# Mutating a minibinder against GreA

The surface this minibinder covers on transcription elongation factor GreA, from Candidatus Falkowbacteria, combines hydrophobic side chains, proline-containing loops and several charged residues. The binder, 87 residues long, meets it mainly with its first and fourth helices.

Target sequence: MSDHIILTEEGKVKLEKELEQIKKVRLPAVIEKIEQAKEMGDLSENAEYHDAKDEQGLMMARASEIEGCLKIAIISEPNTSTDEVGMGSCFIAEDATGNRKEYTVVGFNEADPAVGRISNESPIGQAFMNKKPGETVEFEAPRGTIVFKIIEIK

Starting binder: MISLEILDEIYIFFLMFFNDESLYKEFEKKIKELSKSKIKDFSAFEKKIDKFFERFIRKLEKSSRRPVYERYFKKFRRFIRRLRRRR

Predicted structure:
Amino acid sequence: MSDHIILTEEGKVKLEKELEQIKKVRLPAVIEKIEQAKEMGDLSENAEYHDAKDEQGLMMARASEIEGCLKIAIISEPNTSTDEVGMGSCFIAEDATGNRKEYTVVGFNEADPAVGRISNESPIGQAFMNKKPGETVEFEAPRGTIVFKIIEIK
Amino acid sequence: MISLEILDEIYIFFLMFFNDESLYKEFEKKIKELSKSKIKDFSAFEKKIDKFFERFIRKLEKSSRRPVYERYFKKFRRFIRRLRRRR
């Protein structure tokens, strides 16, 4: 029972669409890019070849993950409140230097910190859960304490 | 040379993905070890991080979440390489 993944119905539909797009569109396209890069000579210094290979690997791993997640998914309703951070909440947080970024709490398999998607199961995601605008979270890092302040919940 | 600011970015990025307590505690120790070393080459840093992740993945061999962790490690490596390009 320990390996269930929580999804909203909308999240499930999005994963199913993503899986189909990967299999039918994106993988064939990146495979073509790889074949074209092979025709250009020395592959060891070909940045386009290496980027395409990285993309292929990410897509294959993503497809396998989606299939696994759909097998063990439990459907949950998203949090629509702006009073506190919850599953699916979109909020703005400010770091100690004043930089503000928009974050969204997502399921374990949907995380992508580069675009602000934080796993609800991660340490930072858990620290934000149930927090209200104006509240802060703190973490210890190599340079010292890192602080985030919640500015607004959309 | 890898600065403390870059190590903070790597640590925060890690803490937004992963949910296994033993994993992020072990990673915190690894990052602290690396902050004390005079590693001038990102390649050496990446190799140490790769060995850490390979060991963790072996512990997950029967977990249904292993494919997600493998994908996250690939994204993490890509993130580190992008930090290398900035410096």

Binder helix 1 runs from target Arg143 and Pro142 past Ile124 to Pro113, while helix 4 lies against target Phe108 and Glu65. All structures and binding effects here are computed, so treat them as plausible estimates rather than measurements. Each mutant is built on, and compared with, the best design so far, called the template.

## L7P

Problem: What happens when proline replaces Leu7 in binder helix 1?

Solution: The mutation is predicted to be deleterious and is dropped. Leu7 rests against target Pro142, whereas the mutant cannot be placed reliably on the target. Proline lacks a backbone amide hydrogen and may distort the helix here.

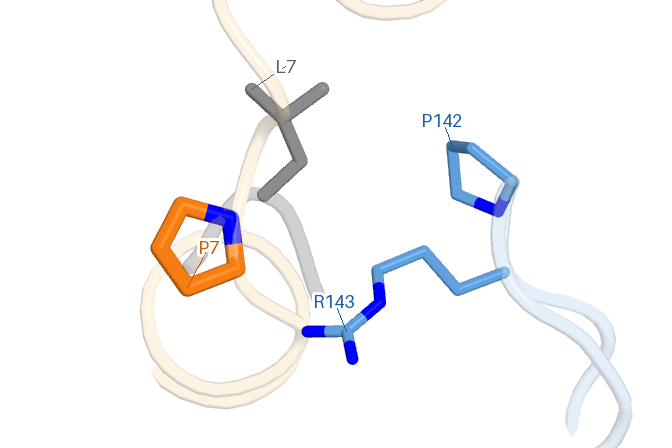
L7P, with the old side chain in gray, the new one in orange, and target Pro142 and Arg143 in blue. In every panel, a dashed line is a polar contact in that particular model; the text goes by what most predictions agree on, which may be fewer bonds.

## E5A and Y11W

Problem: How does binder helix 1 respond to alanine at position 5 and tryptophan at 11?

Solution: Predicted affinity is about the same, so the template stays. Ala5 gives up the salt bridge to target Arg143. Trp11 still lies against target Ala141 and Pro142 and adds a hydrogen bond to the Glu140 backbone. Some packing is lost elsewhere, and gains and losses may cancel.

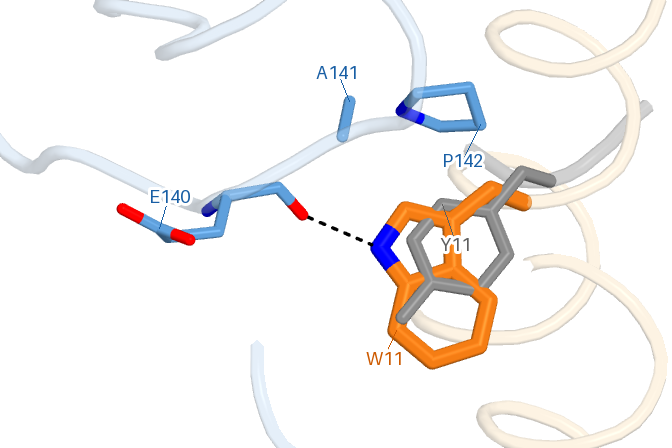
Y11W beside target Glu140, Ala141 and Pro142.

## E5P and F18L

Problem: What about proline early in binder helix 1, with leucine in the following loop?

Solution: The pair is predicted to be neutral and is not kept. The salt bridge from Glu5 to target Arg143 disappears again, suggesting it is dispensable. Binder residue 18 only grazes target Glu121, Ser122 and Pro123 with either side chain.

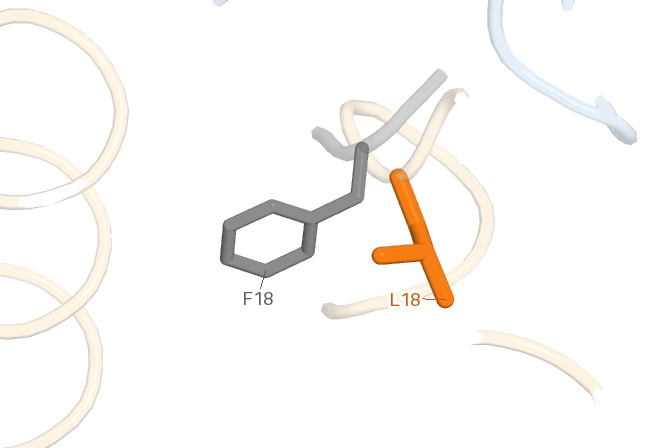
F18L, with no target residue near enough to draw.

## K32R and Y72Q

Problem: How does the binder fare with arginine at 32 in helix 2 and glutamine at 72 in helix 4?

Solution: This mutant outperforms the template in silico and replaces it. Tyr72 packed against target Phe108, Asn109 and Ala111 and hydrogen-bonded to the Phe108 and Ala111 backbones; Gln72 retains only the Ala111 bond. Residue 32 has no stable target contact in either form. A smaller amide may suit this stretch of backbone, but neither mutation can be credited alone.

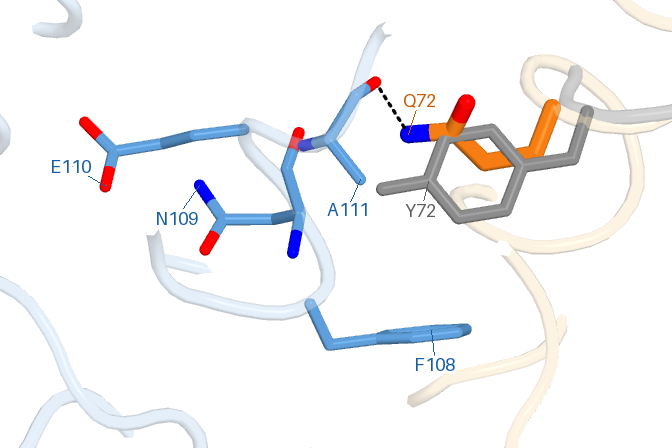
Y72Q with target Phe108, Asn109, Glu110 and Ala111.

## V68L

Problem: Does lengthening Val68 to leucine in binder helix 4 matter?

Solution: Predicted affinity hardly moves, and valine stays. Leucine keeps target Glu65 and Phe108 and reaches Ile5 and Cys69, but leaves Asn109. Binder Lys75 also loses its salt bridge to target Asp112, so the extra reach may merely trade contacts.

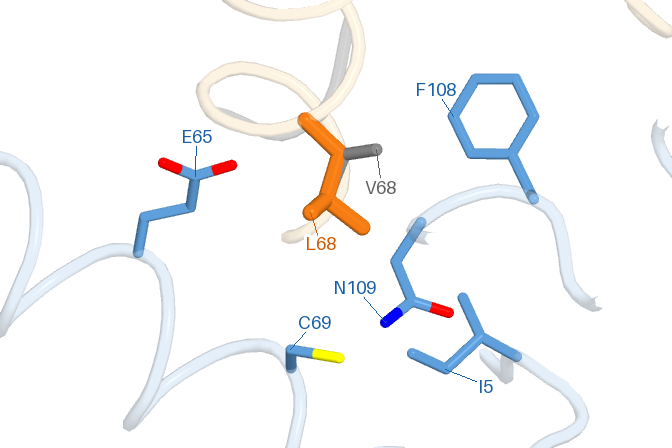
V68L among target Ile5, Glu65, Cys69, Phe108 and Asn109.

## L4G and Y24A

Problem: What follows from trimming Leu4 in binder helix 1 to glycine and Tyr24 in helix 2 to alanine?

Solution: The mutant underperforms in silico and is set aside. Leu4 leaned on target Arg143 and Tyr24 on target Pro123, and their replacements scarcely reach these partners. Binder Pro67 also slips off target Glu65. Either truncation, or glycine's flexibility, could be responsible.

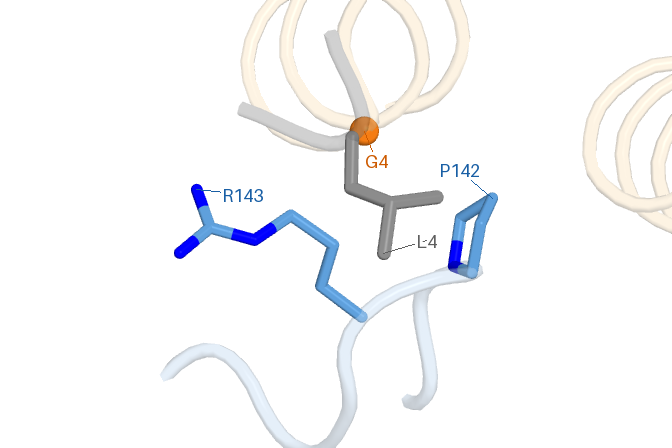
L4G near target Pro142 and Arg143.

## Q72E

Problem: What if Gln72 in binder helix 4 becomes glutamate?

Solution: Predicted affinity is far lower, so glutamine remains. Gln72 hydrogen-bonds to the backbone of target Ala111, while the mutant has no dependable bound arrangement. Unlike glutamine and tyrosine, charged glutamate has no side-chain donor, and it probably sits poorly near backbone carbonyls and target Asp112.

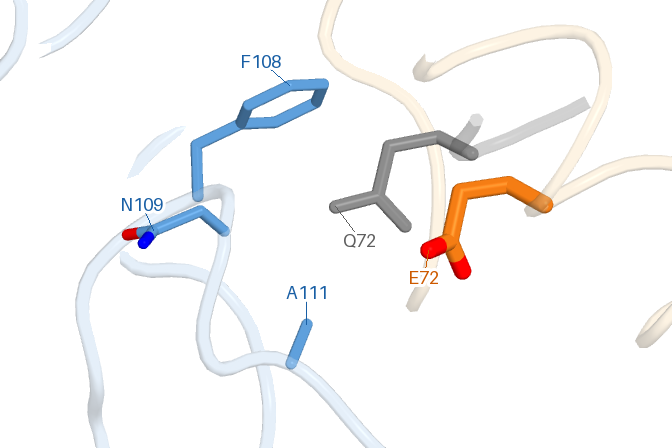
Q72E with target Phe108, Asn109 and Ala111.

## F13Y and Y24E

Problem: What do tyrosine at 13 in binder helix 1 and glutamate at 24 in helix 2 do together?

Solution: The pair is predicted to be beneficial, and both join the template. Residue 13 still covers target Pro113 and Ala114, and residue 24 still meets target Pro123. Binder Phe17 and Asn19 lose some packing. The contacts do not explain the gain or show which mutation supplies it.

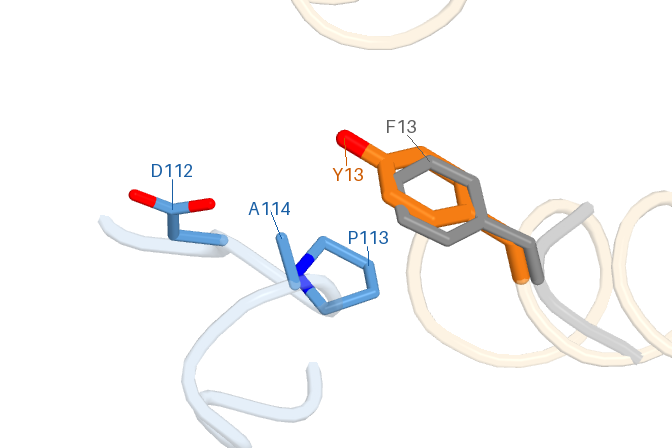
F13Y beside target Asp112, Pro113 and Ala114.

## I2V

Problem: Does shortening Ile2 to valine in the binder's opening loop change anything?

Solution: The mutant ties with the template in silico and is not adopted. Neither side chain engages the target consistently, which probably explains the tolerance.

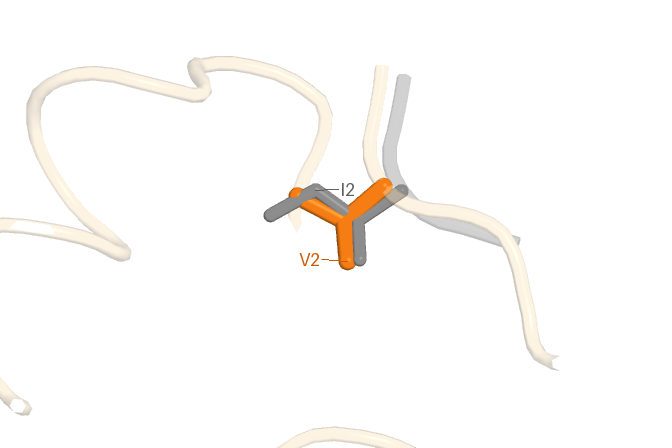
I2V, with no target residue close enough to show.

## Y13R

Problem: How does arginine do in place of Tyr13 in binder helix 1?

Solution: Predicted affinity is lower, and tyrosine stays. Arginine still touches target Pro113 and Ala114, and packing even grows elsewhere, so lost contacts are not the explanation. An aromatic ring, whether phenylalanine or tyrosine, plausibly fits this nonpolar patch better than a flexible, charged chain.

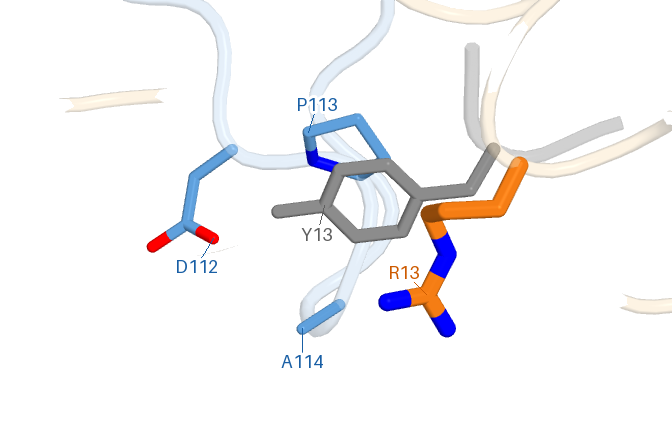
Y13R beside target Asp112, Pro113 and Ala114.

## F18Q and P67E

Problem: What comes of glutamine at binder loop position 18 with glutamate at 67 in helix 4?

Solution: Together they are predicted to be neutral, leaving the template unchanged. Residue 18 remains at the fringe of the interface. Glu67 preserves proline's contact with target Glu65 and adds packing and a hydrogen bond to target Ser64, with no evident net benefit.

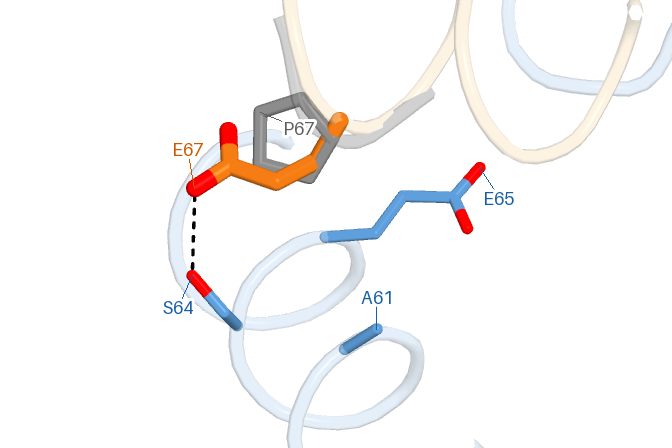
P67E with target Ala61, Ser64 and Glu65.

## Y11F

Problem: What is the effect of removing the hydroxyl from Tyr11 in binder helix 1?

Solution: Predicted affinity is essentially unchanged, and tyrosine is retained. Phenylalanine lies against the same target residues, Ala141 and Pro142, so the ring appears sufficient.

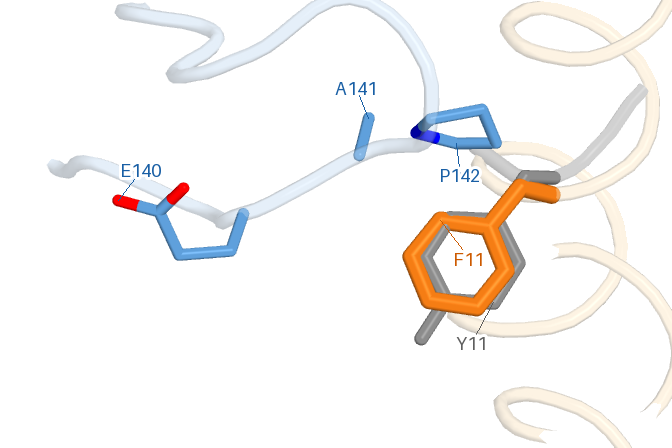
Y11F near target Glu140, Ala141 and Pro142.

## R66Y

Problem: What happens when Arg66 in binder helix 4 becomes tyrosine?

Solution: Predicted affinity is higher, and Tyr66 enters the template. Neither residue holds a lasting target contact, and binder Gln72 loses its bond to the target Ala111 backbone, so the contacts leave the gain unexplained. An indirect effect on the binder's fold is possible.

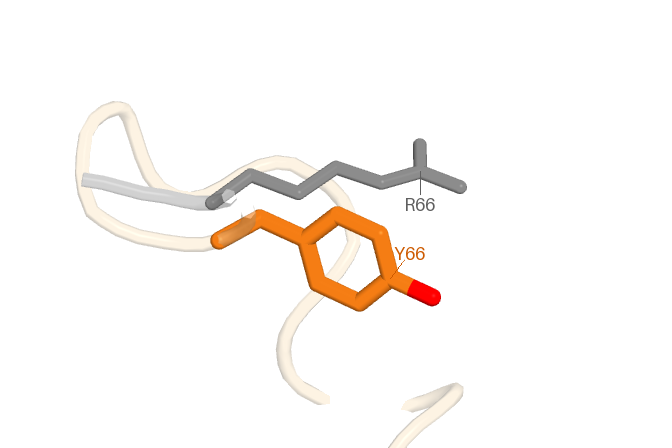
R66Y, with no target residue within drawing range.

## F17A

Problem: How does cutting Phe17 back to alanine, at the end of binder helix 1, turn out?

Solution: The mutation is predicted to be neutral and is not carried forward. Alanine still reaches target Pro113, suggesting the ring is optional. Elsewhere, salt bridges to target Arg143 and Asp112 vanish, while binder Gln72 and Lys75 gain hydrogen bonds to the target backbone.

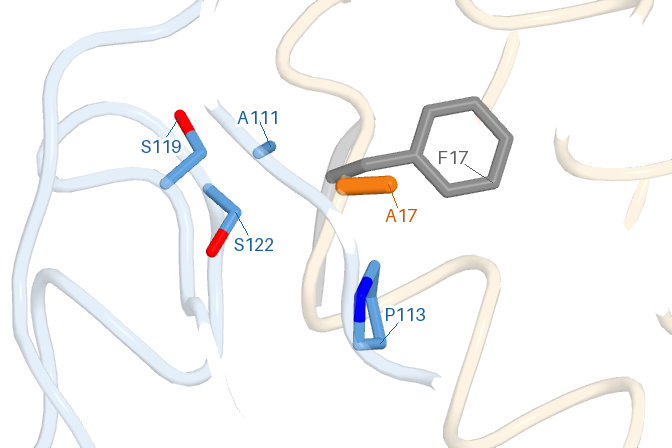
F17A among target Ala111, Pro113, Ser119 and Ser122.

## L4P

Problem: What does proline do in place of Leu4 in binder helix 1?

Solution: In silico the mutant matches the template, which stays. Proline keeps leucine's contact with target Arg143. A helix's first turn generally accommodates proline, which may be why this position differs from position 7.

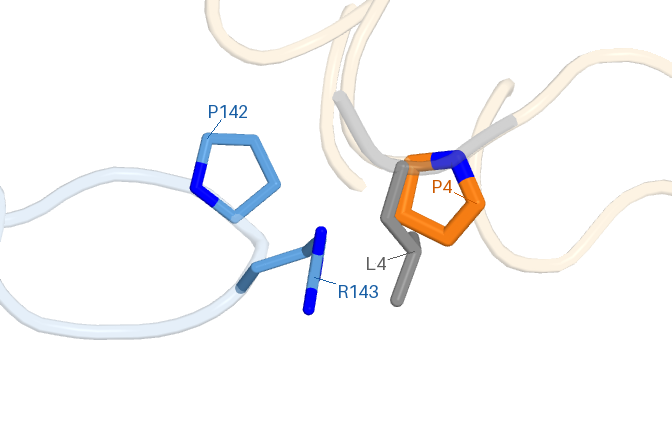
L4P near target Pro142 and Arg143.

## P67G

Problem: What if glycine replaces Pro67 in binder helix 4?

Solution: The mutation is predicted to be deleterious, so proline remains. Glycine all but loses the contact with target Glu65, and binder Gln72 shifts its hydrogen bond from the backbone of target Phe108 to that of Ala111. Since glutamate was tolerated, the likely cost is a missing side chain or a looser backbone.

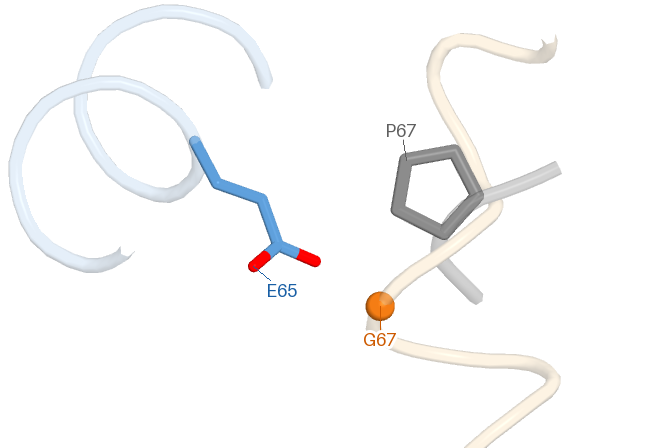
P67G beside target Glu65.

## The final design

The best design carries F13Y, Y24E, K32R, R66Y and Y72Q. It far outperforms the starting binder in silico, and its interface is predicted with confidence.

Final binder: MISLEILDEIYIYFLMFFNDESLEKEFEKKIRELSKSKIKDFSAFEKKIDKFFERFIRKLEKSSRYPVYERQFKKFRRFIRRLRRRR

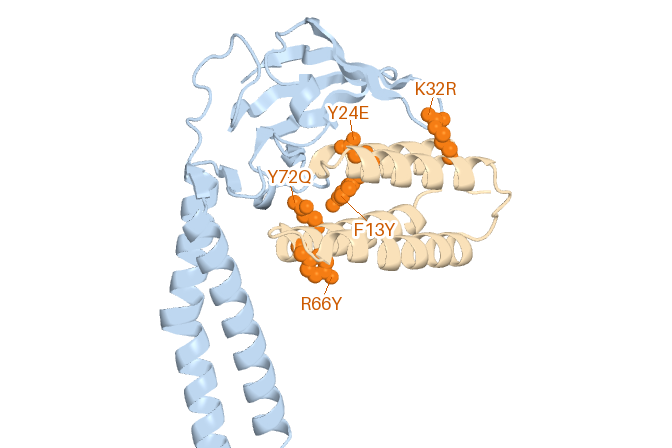
The final complex, with the target in pale blue, the binder in pale orange and the mutated side chains as orange spheres.

## What this target wants

The predictions favor a largely hydrophobic face on binder helix 1. Leu7 and an aromatic residue 11 cover target Pro142, Ile12 meets target Ile146, and an aromatic residue 13 covers target Pro113 and Ala114. Leu15 and Met16 pack around target Ile124 and make backbone hydrogen bonds, while Asp8 pairs with target Arg143. Binder positions 8, 12, 15 and 16 were never mutated, so their importance is inferred from the structure alone.

On helix 4, the favored design surrounds target Phe108 with Arg65, Val68, Tyr69 and Gln72, the last an uncharged donor to the target backbone. Binder Arg65, Arg71 and Lys75 form salt bridges with target Glu121, Glu65 and Asp112, respectively. Tyrosine is favored over arginine at 66, despite having no steady partner on the target.

The predictions disfavor glutamate at binder position 72 most strongly, and also proline at 7, arginine at 13, glycine at 67, and trimming 4 and 24 together. Positions 2, 5, 17 and 18 appear tolerant, and added contacts alone do not guarantee higher predicted affinity.